# Mutating a nanobody against an Xre-like antitoxin domain

The target was an antitoxin Xre-like helix-turn-helix domain-containing protein from Burkholderiaceae.

Target sequence: MLLVSPEQIAAVMALPRVPHSVAELDAQVRDGLPKSALREGVEHATRSAEERRALLARIVPEATFKRRRDKLSPDESEKTERLARIVATARYVWDDEGDAREFLNTMHPLLEGRTP

Starting nanobody, numbered sequentially rather than by an antibody scheme: QVQLQESGGGLVQAGGSLRLSCAVSGSISGIAFLDWYRQAPGKQRELVASLLDDGLSMYADSVKGRFTITRDNAKNTVYLQMNSLKPEDTAVYYCHAISKRGSAGGRGRRYWGQGTQVTVSS

This is the structural model for those sequences.
Amino acid sequence: MLLVSPEQIAAVMALPRVPHSVAELDAQVRDGLPKSALREGVEHATRSAEERRALLARIVPEATFKRRRDKLSPDESEKTERLARIVATARYVWDDEGDAREFLNTMHPLLEGRTP
Amino acid sequence: QVQLQESGGGLVQAGGSLRLSCAVSGSISGIAFLDWYRQAPGKQRELVASLLDDGLSMYADSVKGRFTITRDNAKNTVYLQMNSLKPEDTAVYYCHAISKRGSAGGRGRRYWGQGTQVTVSS
Repeated sequence: MLLVSPEQIAAVMALPRVPHSVAELDAQVRDGLPKSALREGVEHATRSAEERRALLARIVPEATFKRRRDKLSPDESEKTERLARIVATARYVWDDEGDAREFLNTMHPLLEGRTP
Repeated sequence: QVQLQESGGGLVQAGGSLRLSCAVSGSISGIAFLDWYRQAPGKQRELVASLLDDGLSMYADSVKGRFTITRDNAKNTVYLQMNSLKPEDTAVYYCHAISKRGSAGGRGRRYWGQGTQVTVSS
């Protein structure tokens, strides 16, 4: 069982349709998340505009993001969900948003971790 | 309370390998994040690898492809396999954990090991 629920992960991304299962969240990721999901996710993970731009750029090139009309690609959506899961887990563990954000900022370079 | 004890550090030639171990007292299943940090002399401590409870692993760019974090729940142990070691990897390596919240609520706690020295000679 996941430490955090699909609803909690979706809340980080402010998803308009709230998933009620892992399967539903995965389906939304495969279909492509709204570009606002990435914007919300990086907002919760960072402390400054510079940090937000840097983290966003690791997931999708800035020019590409600007050109997106509505949805992220499936690959960008997977990375966005991974970011949201990390944020949700940190918020669950910490009762202080400042401590959670500090921990999250040390995790920025790790967002595309190895999958064995 | 969780206690962390690192082992496996030592002196190794560049290009060599080491495996660090971190023994977790208590249940490793009560841990939300398992991490390895390192601190070289005169430098700030940096996150090297992180492992979430759900199996998601993450690595600093400087070690990606060379280091692997894993856990063995039966042995209450987390590992850092370090391959293709470079002199720049010389540091004290620390095991770090953040516990899950208890059933009554509250907040997770941070735990640090004492560190184990890794020295990579050219």

All structures and effects on binding described here were computed, and none was measured in a laboratory.

## Trial 1

The first mutation was isoleucine 98 to leucine, in the binder's CDR3 loop. The starting design served as the reference, the best design so far, but could not be placed reliably on the target, so Ile98 had no known partners. Compared with the reference, the mutation was predicted to reduce affinity. The variant's placement was also uncertain, leaving no contacts to explain the result.

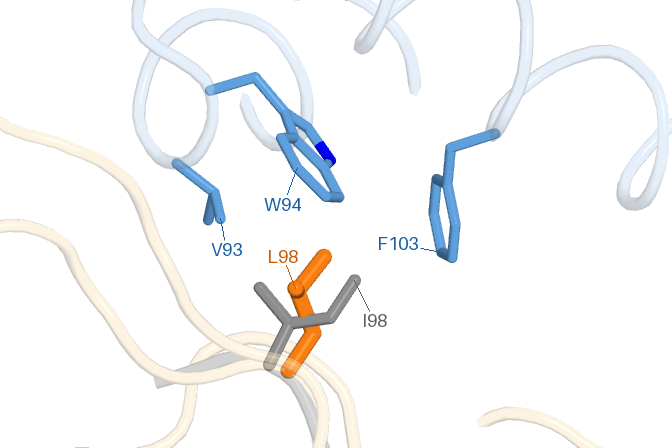
Isoleucine 98 to leucine, with the old side chain in gray, the new one in orange, and target Val93, Trp94 and Phe103 in blue. Dashes in these pictures mark polar contacts in a single prediction; a bond that most other predictions lack is treated as absent in the text.

## Trial 2

The same position, still without known contacts, was changed from isoleucine 98 to methionine. This impaired predicted binding, and again no dependable arrangement emerged. Hydrophobicity alone was apparently not enough to replace isoleucine in this background.

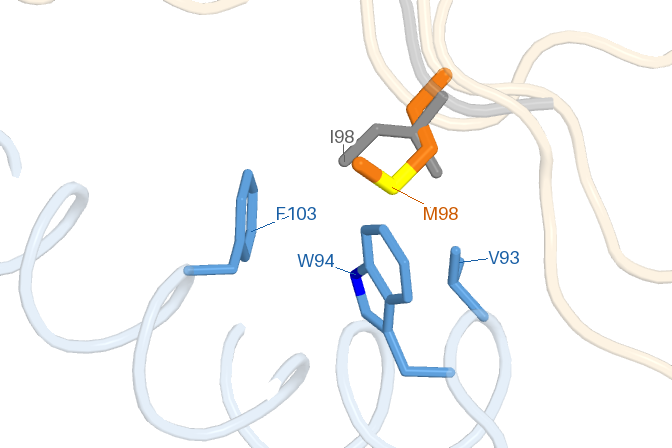
Isoleucine 98 to methionine, beside target Val93, Trp94 and Phe103.

## Trial 3

Next came lysine 100 to glycine, at another CDR3 position whose partners were unknown. The prediction classed this mutant as strongly affinity-enhancing, and it became the reference.

The nanobody now had a defined position on the target, with Gly100 just grazing target Tyr92 and Val93. Since glycine has no side chain to offer, the benefit was probably indirect: it may have allowed a more suitable loop shape or removed an awkward lysine.

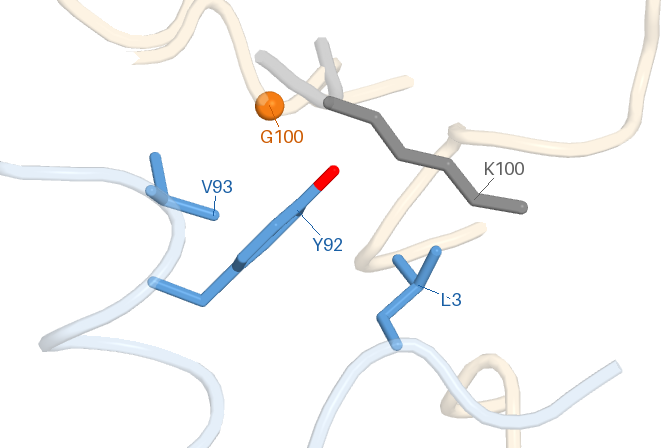
Lysine 100 to glycine, with target Leu3, Tyr92 and Val93.

## Trial 4

This trial paired leucine 56 to phenylalanine, in CDR2, with glycine 100 to arginine. Leu56 had rested against target Arg82, Arg85 and Ile86, while Gly100 had brushed target Tyr92 and Val93. The variant showed essentially unchanged predicted binding and was not kept.

Phe56 retained only Arg82, whereas Arg100 lay against Tyr92 and hydrogen-bonded to its backbone. A loss and a gain may have cancelled. Position 100 could evidently hold a long, positive side chain, so size alone did not explain glycine's earlier advantage.

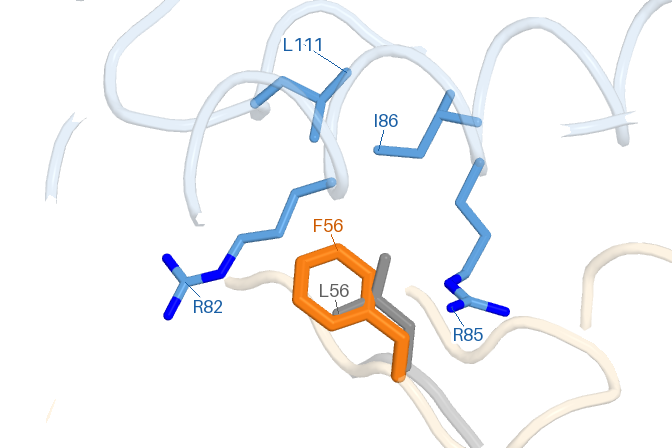
Leucine 56 to phenylalanine, with target Arg82, Arg85, Ile86 and Leu111.

## Trial 5

Methionine 58 to leucine, in CDR2, came with serine 99 to alanine, in CDR3. Met58 had contacted target Ile86, and Ser99 had only skimmed target Val93. Relative to the reference, the pair was predicted to enhance affinity, and both mutations were carried forward.

Leu58 kept Ile86 and added target Leu110, while Ala99 stayed at the edge of Val93. Binder Phe33 also reached target Met107. Broader hydrophobic packing plausibly accounted for the gain, though neither mutation was tested alone.

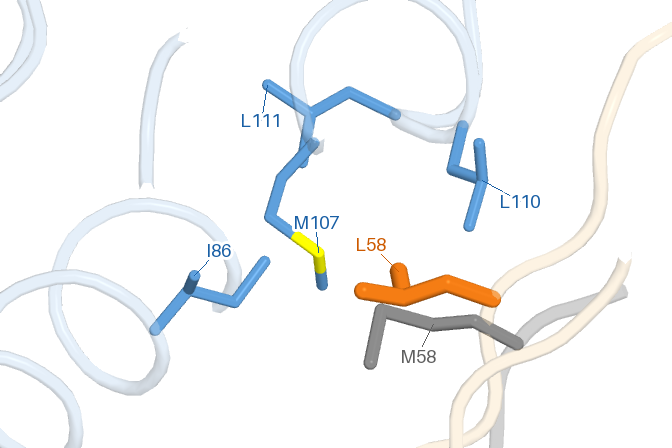
Methionine 58 to leucine, with target Ile86, Met107, Leu110 and Leu111.

## Trial 6

The mutations were leucine 58 to valine and, in CDR3, glycine 108 to phenylalanine. Leu58 had touched target Ile86 and Leu110, and Gly108 had shared a backbone-to-backbone hydrogen bond with target Val93. Together they severely impaired modelled binding.

The complex no longer had a reliable arrangement. Valine may have been too short for its hydrophobic partners, or phenylalanine may have disturbed the close backbone approach.

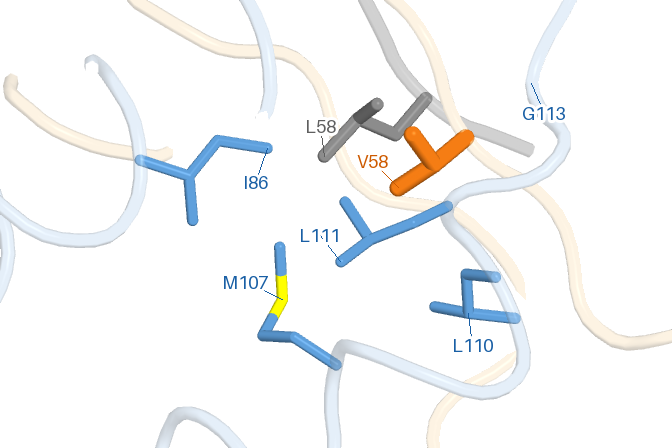
Leucine 58 to valine, with target Ile86, Met107, Leu110 and Leu111.

## Trial 7

Glycine 102 to aspartate altered a CDR3 residue in faint contact with target Tyr92. The mutant was computed to be roughly affinity-neutral, and the reference stood.

Asp102 found no lasting partner. Binder Phe33 lost target Met107, and binder Ile98 lost target Trp94, which suggested that neither contact was essential.

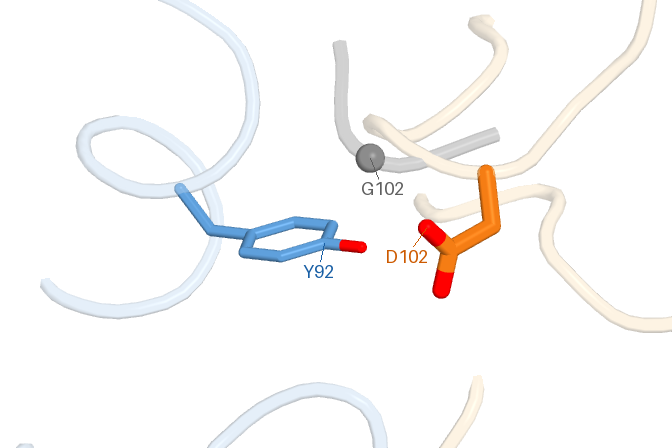
Glycine 102 to aspartate, near target Tyr92.

## Trial 8

This trial combined aspartate 53 to isoleucine, glycine 102 to valine and glycine 108 to glutamate. In CDR2, Asp53 had leaned on target Leu3 and hydrogen-bonded to its backbone. Gly102 had grazed target Tyr92, and Gly108 had bonded to the backbone of target Val93. The variant showed much poorer predicted binding.

Ile53 still touched Leu3, but its nonpolar side chain could not supply the hydrogen bond. Val102 had no stable contact, Glu108 traded Val93 for packing and a hydrogen bond with target Trp94, and binder Phe33 lost target Met107. The lost bonds to the target's backbone may have mattered, but no single mutation could be blamed.

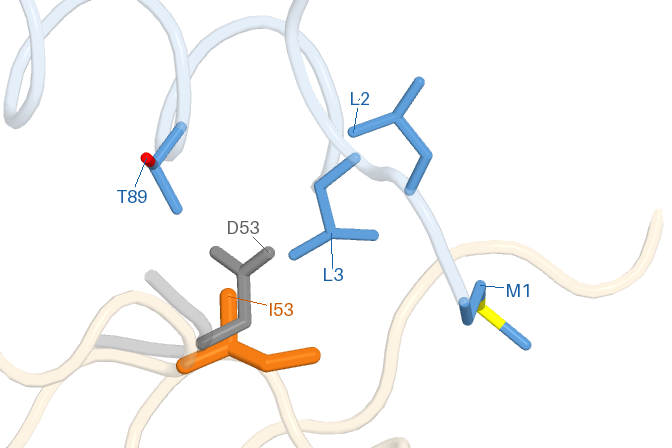
Aspartate 53 to isoleucine, with target Met1, Leu2, Leu3 and Thr89.

## Trial 9

Phenylalanine 33 to tyrosine, in CDR1, accompanied isoleucine 98 to valine and glycine 100 to alanine. Phe33 had nestled among target Thr89, Ala90, Val93, Phe103 and Met107. Ile98 had met target Val93, Trp94 and Phe103, and Gly100 had skimmed Tyr92 and Val93. Against the reference, the combination was predicted to reduce affinity greatly.

No trustworthy placement remained. Burying a tyrosine hydroxyl in a largely nonpolar patch could have been costly, although either CDR3 mutation might also have contributed.

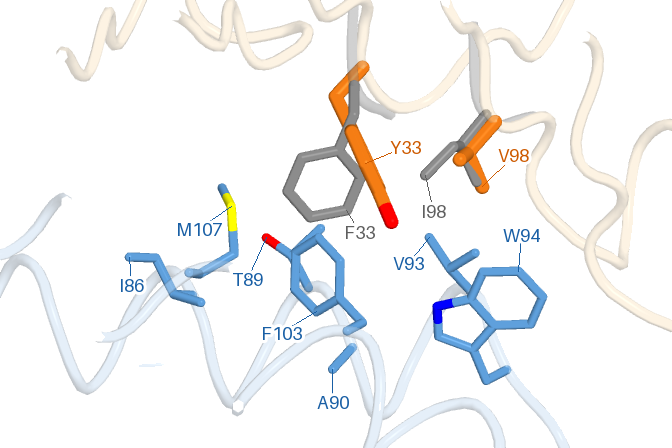
Phenylalanine 33 to tyrosine and isoleucine 98 to valine, with target Thr89, Ala90, Val93, Trp94, Phe103 and Met107.

## Trial 10

Alanine 32 to threonine enlarged a CDR1 residue that had lightly touched target Leu3, Thr89, Tyr92 and Val93. This small addition deserved attention because it sharply impaired predicted binding.

Thr32 pressed against Leu3 and Val93, and binder Arg110 gained target Trp94. However, binder Asp53 lost its hydrogen bond to Leu3, while binder Phe33 and Arg101 lost their packing with target Met107 and Asp95, respectively. The branched side chain probably nudged the surrounding interface out of place.

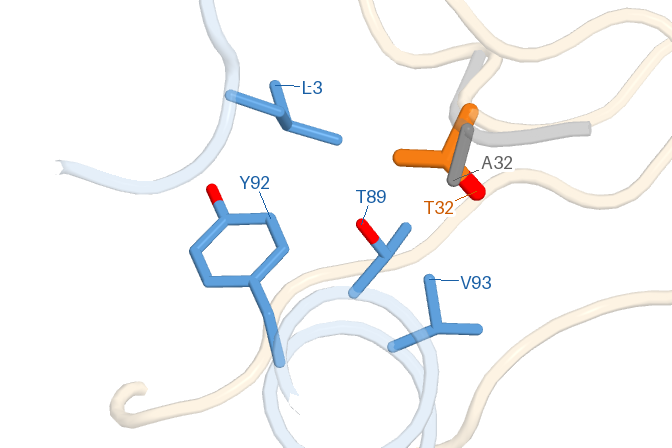
Alanine 32 to threonine, with target Leu3, Thr89, Tyr92 and Val93.

## Trial 11

Phenylalanine 33 to serine replaced the ring that had sat among target Thr89, Ala90, Val93, Phe103 and Met107. The mutant's computed classification was strongly affinity-reducing.

Ser33 scarcely reached Phe103. Binder Leu52 and Leu56 both left target Ile86, and binder Asp61 lost a salt bridge to target Arg58. New contacts from binder Leu47, Ser50 and Arg110 did not compensate. Such widespread change from one mutation suggested that the ring anchored the interface.

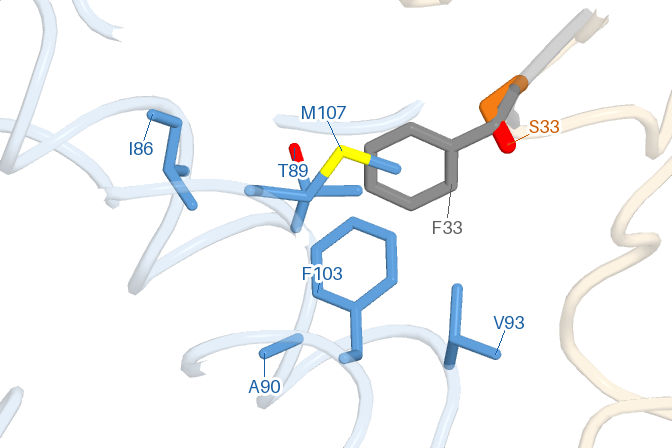
Phenylalanine 33 to serine, with target Thr89, Ala90, Val93, Phe103 and Met107.

## Trial 12

Leucine 56 to tyrosine was paired with serine 103 to glycine, in CDR3. Leu56 had contacted target Arg82, Arg85 and Ile86, whereas binder Ser103 had no regular partner. The variant showed far poorer modelled binding.

Like phenylalanine before it, Tyr56 kept only Arg82, hinting that rings fitted here less well than leucine. Gly103 grazed target Tyr92, the backbone of binder Gly102 bonded to that tyrosine, and binder Asp54 gained a salt bridge to Arg82. Meanwhile, binder Phe33 lost target Ala90 and Met107, and binder Leu58 lost Ile86. The hydrophobic losses seemed to outweigh the polar gains.

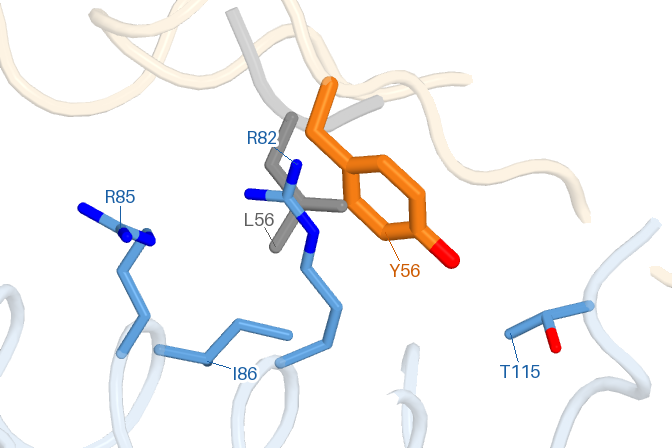
Leucine 56 to tyrosine, with target Arg82, Arg85, Ile86 and Thr115.

## Trial 13

The mutations were aspartate 54 to tryptophan, isoleucine 98 to alanine and glycine 108 to arginine. Asp54, in CDR2, had formed a salt bridge with target Arg85. Ile98 had touched target Val93, Trp94 and Phe103, and Gly108 had bonded to the Val93 backbone. The set was predicted to enhance affinity, and this variant became the reference.

Trp54 lay across Arg85 and target Ile86 and hydrogen-bonded to target Thr89. Ala98 kept Val93 and Phe103. Arg108 made no persistent contact, but its neighbour Arg109 now packed against Val93 and Trp94 and bonded to the Val93 backbone. In exchange, binder Asp53 lost its bond to target Leu3, binder Leu56 lost Arg85, and binder Leu58 lost Ile86. A rearranged CDR3 may have helped, but this trial alone could not apportion credit.

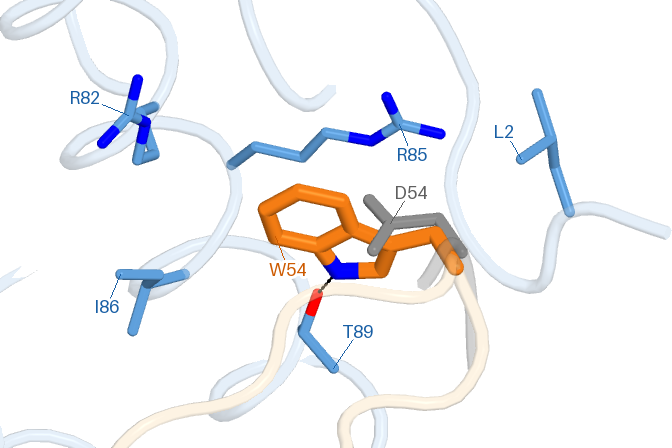
Aspartate 54 to tryptophan, with target Arg82, Arg85, Ile86 and Thr89.

## Trial 14

Arginine 109 to proline changed the CDR3 residue that had packed against target Val93 and Trp94, bonded to the Val93 backbone and formed a salt bridge with target Asp95. It greatly impaired predicted binding.

The nanobody could no longer be positioned with confidence. Proline lacks both a charge and a hydrogen-bond donor, and it restricts the backbone, so it probably removed interactions and distorted the loop at once.

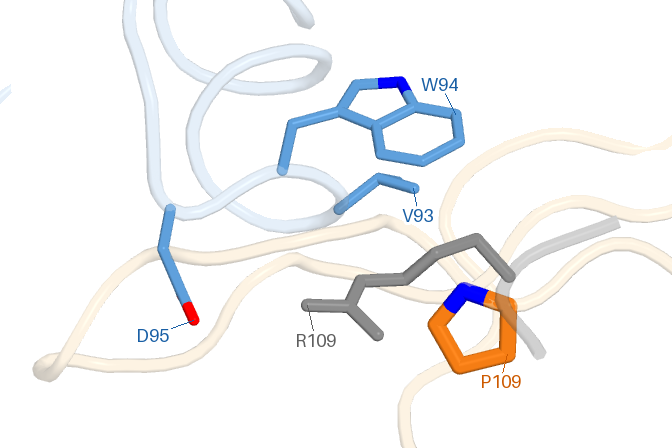
Arginine 109 to proline, with the variant overlaid on the earlier design's pose beside target Val93, Trp94 and Asp95.

## Trial 15

Isoleucine 28 to threonine affected a CDR1 residue with no sustained target contact. The prediction classed the mutant as affinity-reducing. Thr28 had no steady partner either, so the contacts did not explain the loss.

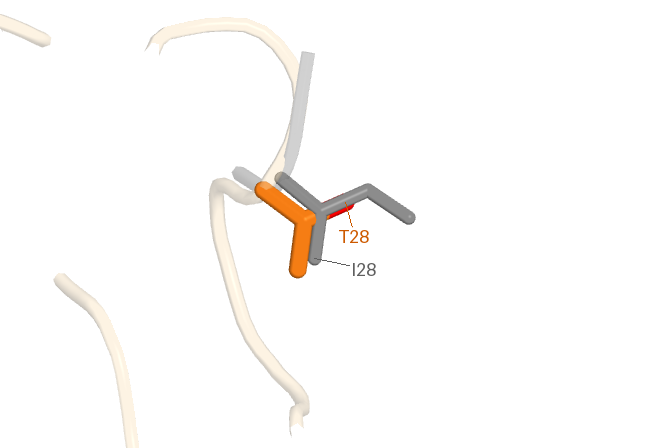
Isoleucine 28 to threonine, with no target residue near enough to draw.

## Trial 16

Arginine 108 to glycine restored the original residue where arginine had made no lasting target contact. The variant showed much poorer computed binding.

Gly108 recovered its backbone bond to target Val93, but binder Ala98 lost that valine. Binder Leu52 left target Thr89, and binder Trp54 exchanged its hydrogen bond to Thr89 for packing. This single reversal showed that Arg108 mattered in this background, perhaps by shaping the loop or by adding positive charge near target Asp95.

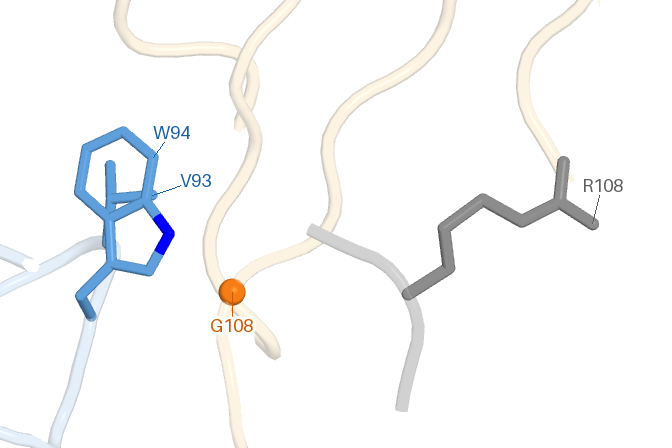
Arginine 108 to glycine, with the old binder overlaid on the new pose beside target Val93 and Trp94.

## Trial 17

This trial joined isoleucine 31 to valine, glycine 100 to leucine and arginine 101 to lysine. Ile31, in CDR1, had brushed target Leu3. In CDR3, Gly100 had grazed target Tyr92 and Val93, and Arg101 had formed a salt bridge with target Asp95. Compared with the reference, the set was predicted to reduce affinity steeply.

The arrangement became too uncertain to assign contacts. Leucine may have altered the loop, or lysine may have failed to reproduce arginine's geometry, but the three effects were inseparable.

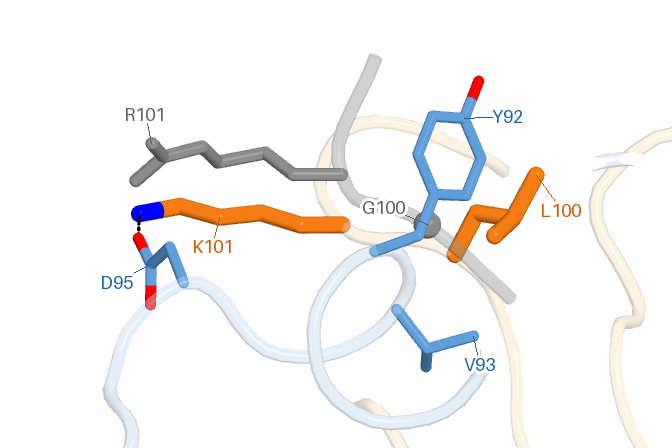
Glycine 100 to leucine and arginine 101 to lysine, with target Tyr92, Val93 and Asp95.

## Trial 18

CDR1 received glycine 30 to asparagine, isoleucine 31 to phenylalanine and aspartate 35 to leucine. Gly30 had lightly touched target Leu3 and Tyr92, Ile31 had skimmed Leu3, and Asp35 had hydrogen-bonded to target His108. The combination badly impaired modelled binding.

No convincing complex emerged. Leucine could not have kept the side-chain bond to His108, and extra bulk at binder positions 30 and 31 may have added crowding.

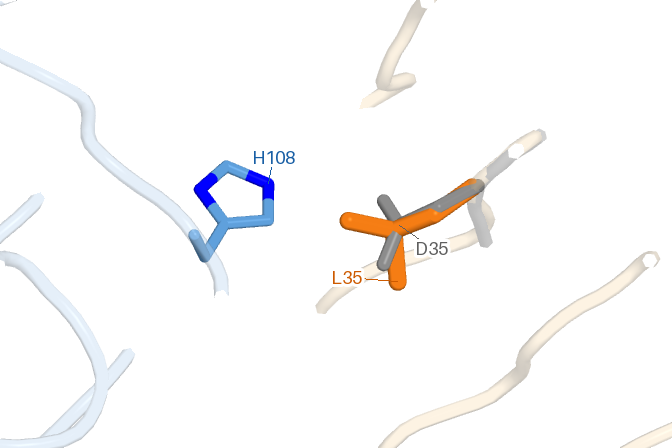
Aspartate 35 to leucine, with the variant overlaid on the earlier design's pose beside target His108.

## Trial 19

Isoleucine 28 to threonine returned alongside tryptophan 54 to aspartate. Ile28 had no stable partner, while Trp54 had covered target Arg85 and Ile86 and bonded to target Thr89. The mutant was predicted to be about affinity-neutral, so the reference stayed.

Asp54 restored the salt bridge to Arg85, binder Asp53 regained its bond to the backbone of target Leu3, and binder Leu58 returned to Ile86. Because Thr28 alone had been unfavorable, aspartate seemed at least as suitable as tryptophan at position 54.

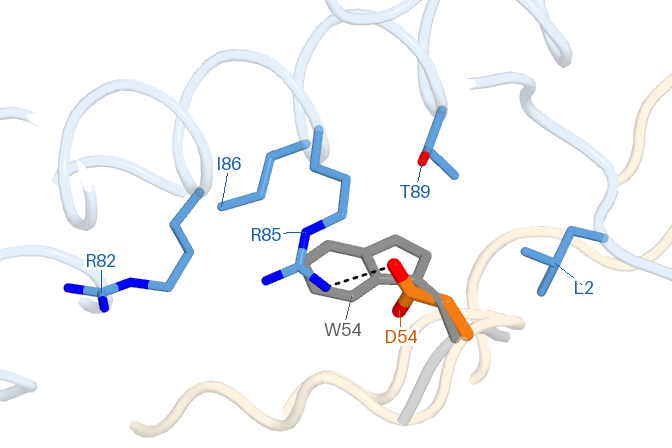
Tryptophan 54 to aspartate, with target Arg82, Arg85, Ile86 and Thr89.

## The resulting design and the target's preferences

The best design came from trial 13. It carried Trp54, Leu58, Ala98, Ala99, Gly100 and Arg108, had a confidently modelled interface, and was predicted to bind far better than the start.

Final sequence: QVQLQESGGGLVQAGGSLRLSCAVSGSISGIAFLDWYRQAPGKQRELVASLLDWGLSLYADSVKGRFTITRDNAKNTVYLQMNSLKPEDTAVYYCHAAAGRGSAGGRRRRYWGQGTQVTVSS

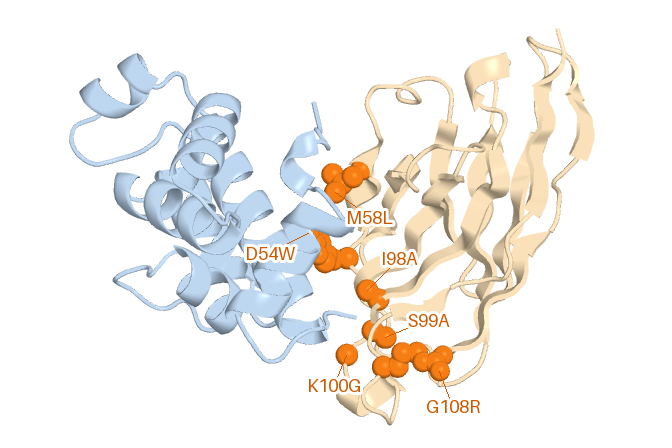
The whole final complex, with the target in pale blue, the binder in pale orange, and side chains that differ from the start as orange spheres.

The predictions favored a hydrophobic centre, with binder Phe33 against target Thr89, Ala90, Val93 and Phe103, and a small alanine beside it at position 32. Binder Leu52 and Leu56 covered target Ile86, while position 54 accepted either tryptophan packing or an aspartate salt bridge at target Arg85.

Around that centre, binder Asp35 and Ser50 hydrogen-bonded to target His108, and framework residues Tyr37, Leu47 and Trp112 met the target stretch from Met107 to Pro109. In CDR3, the predictions favored Gly100 and several arginines: Arg101 and Arg109 paired with target Asp95, Arg110 lay against target Trp94, Phe103 and Met107, and Arg108 apparently helped indirectly.

Single mutations argued against serine at binder position 33, threonine at 28 or 32, proline at 109, and a return to glycine at 108. Leucine and methionine at 98 were disfavored in the starting background. Rings at 56 and nonpolar replacements for Asp35 or Asp53 also looked unpromising, though that evidence came only from combined mutations.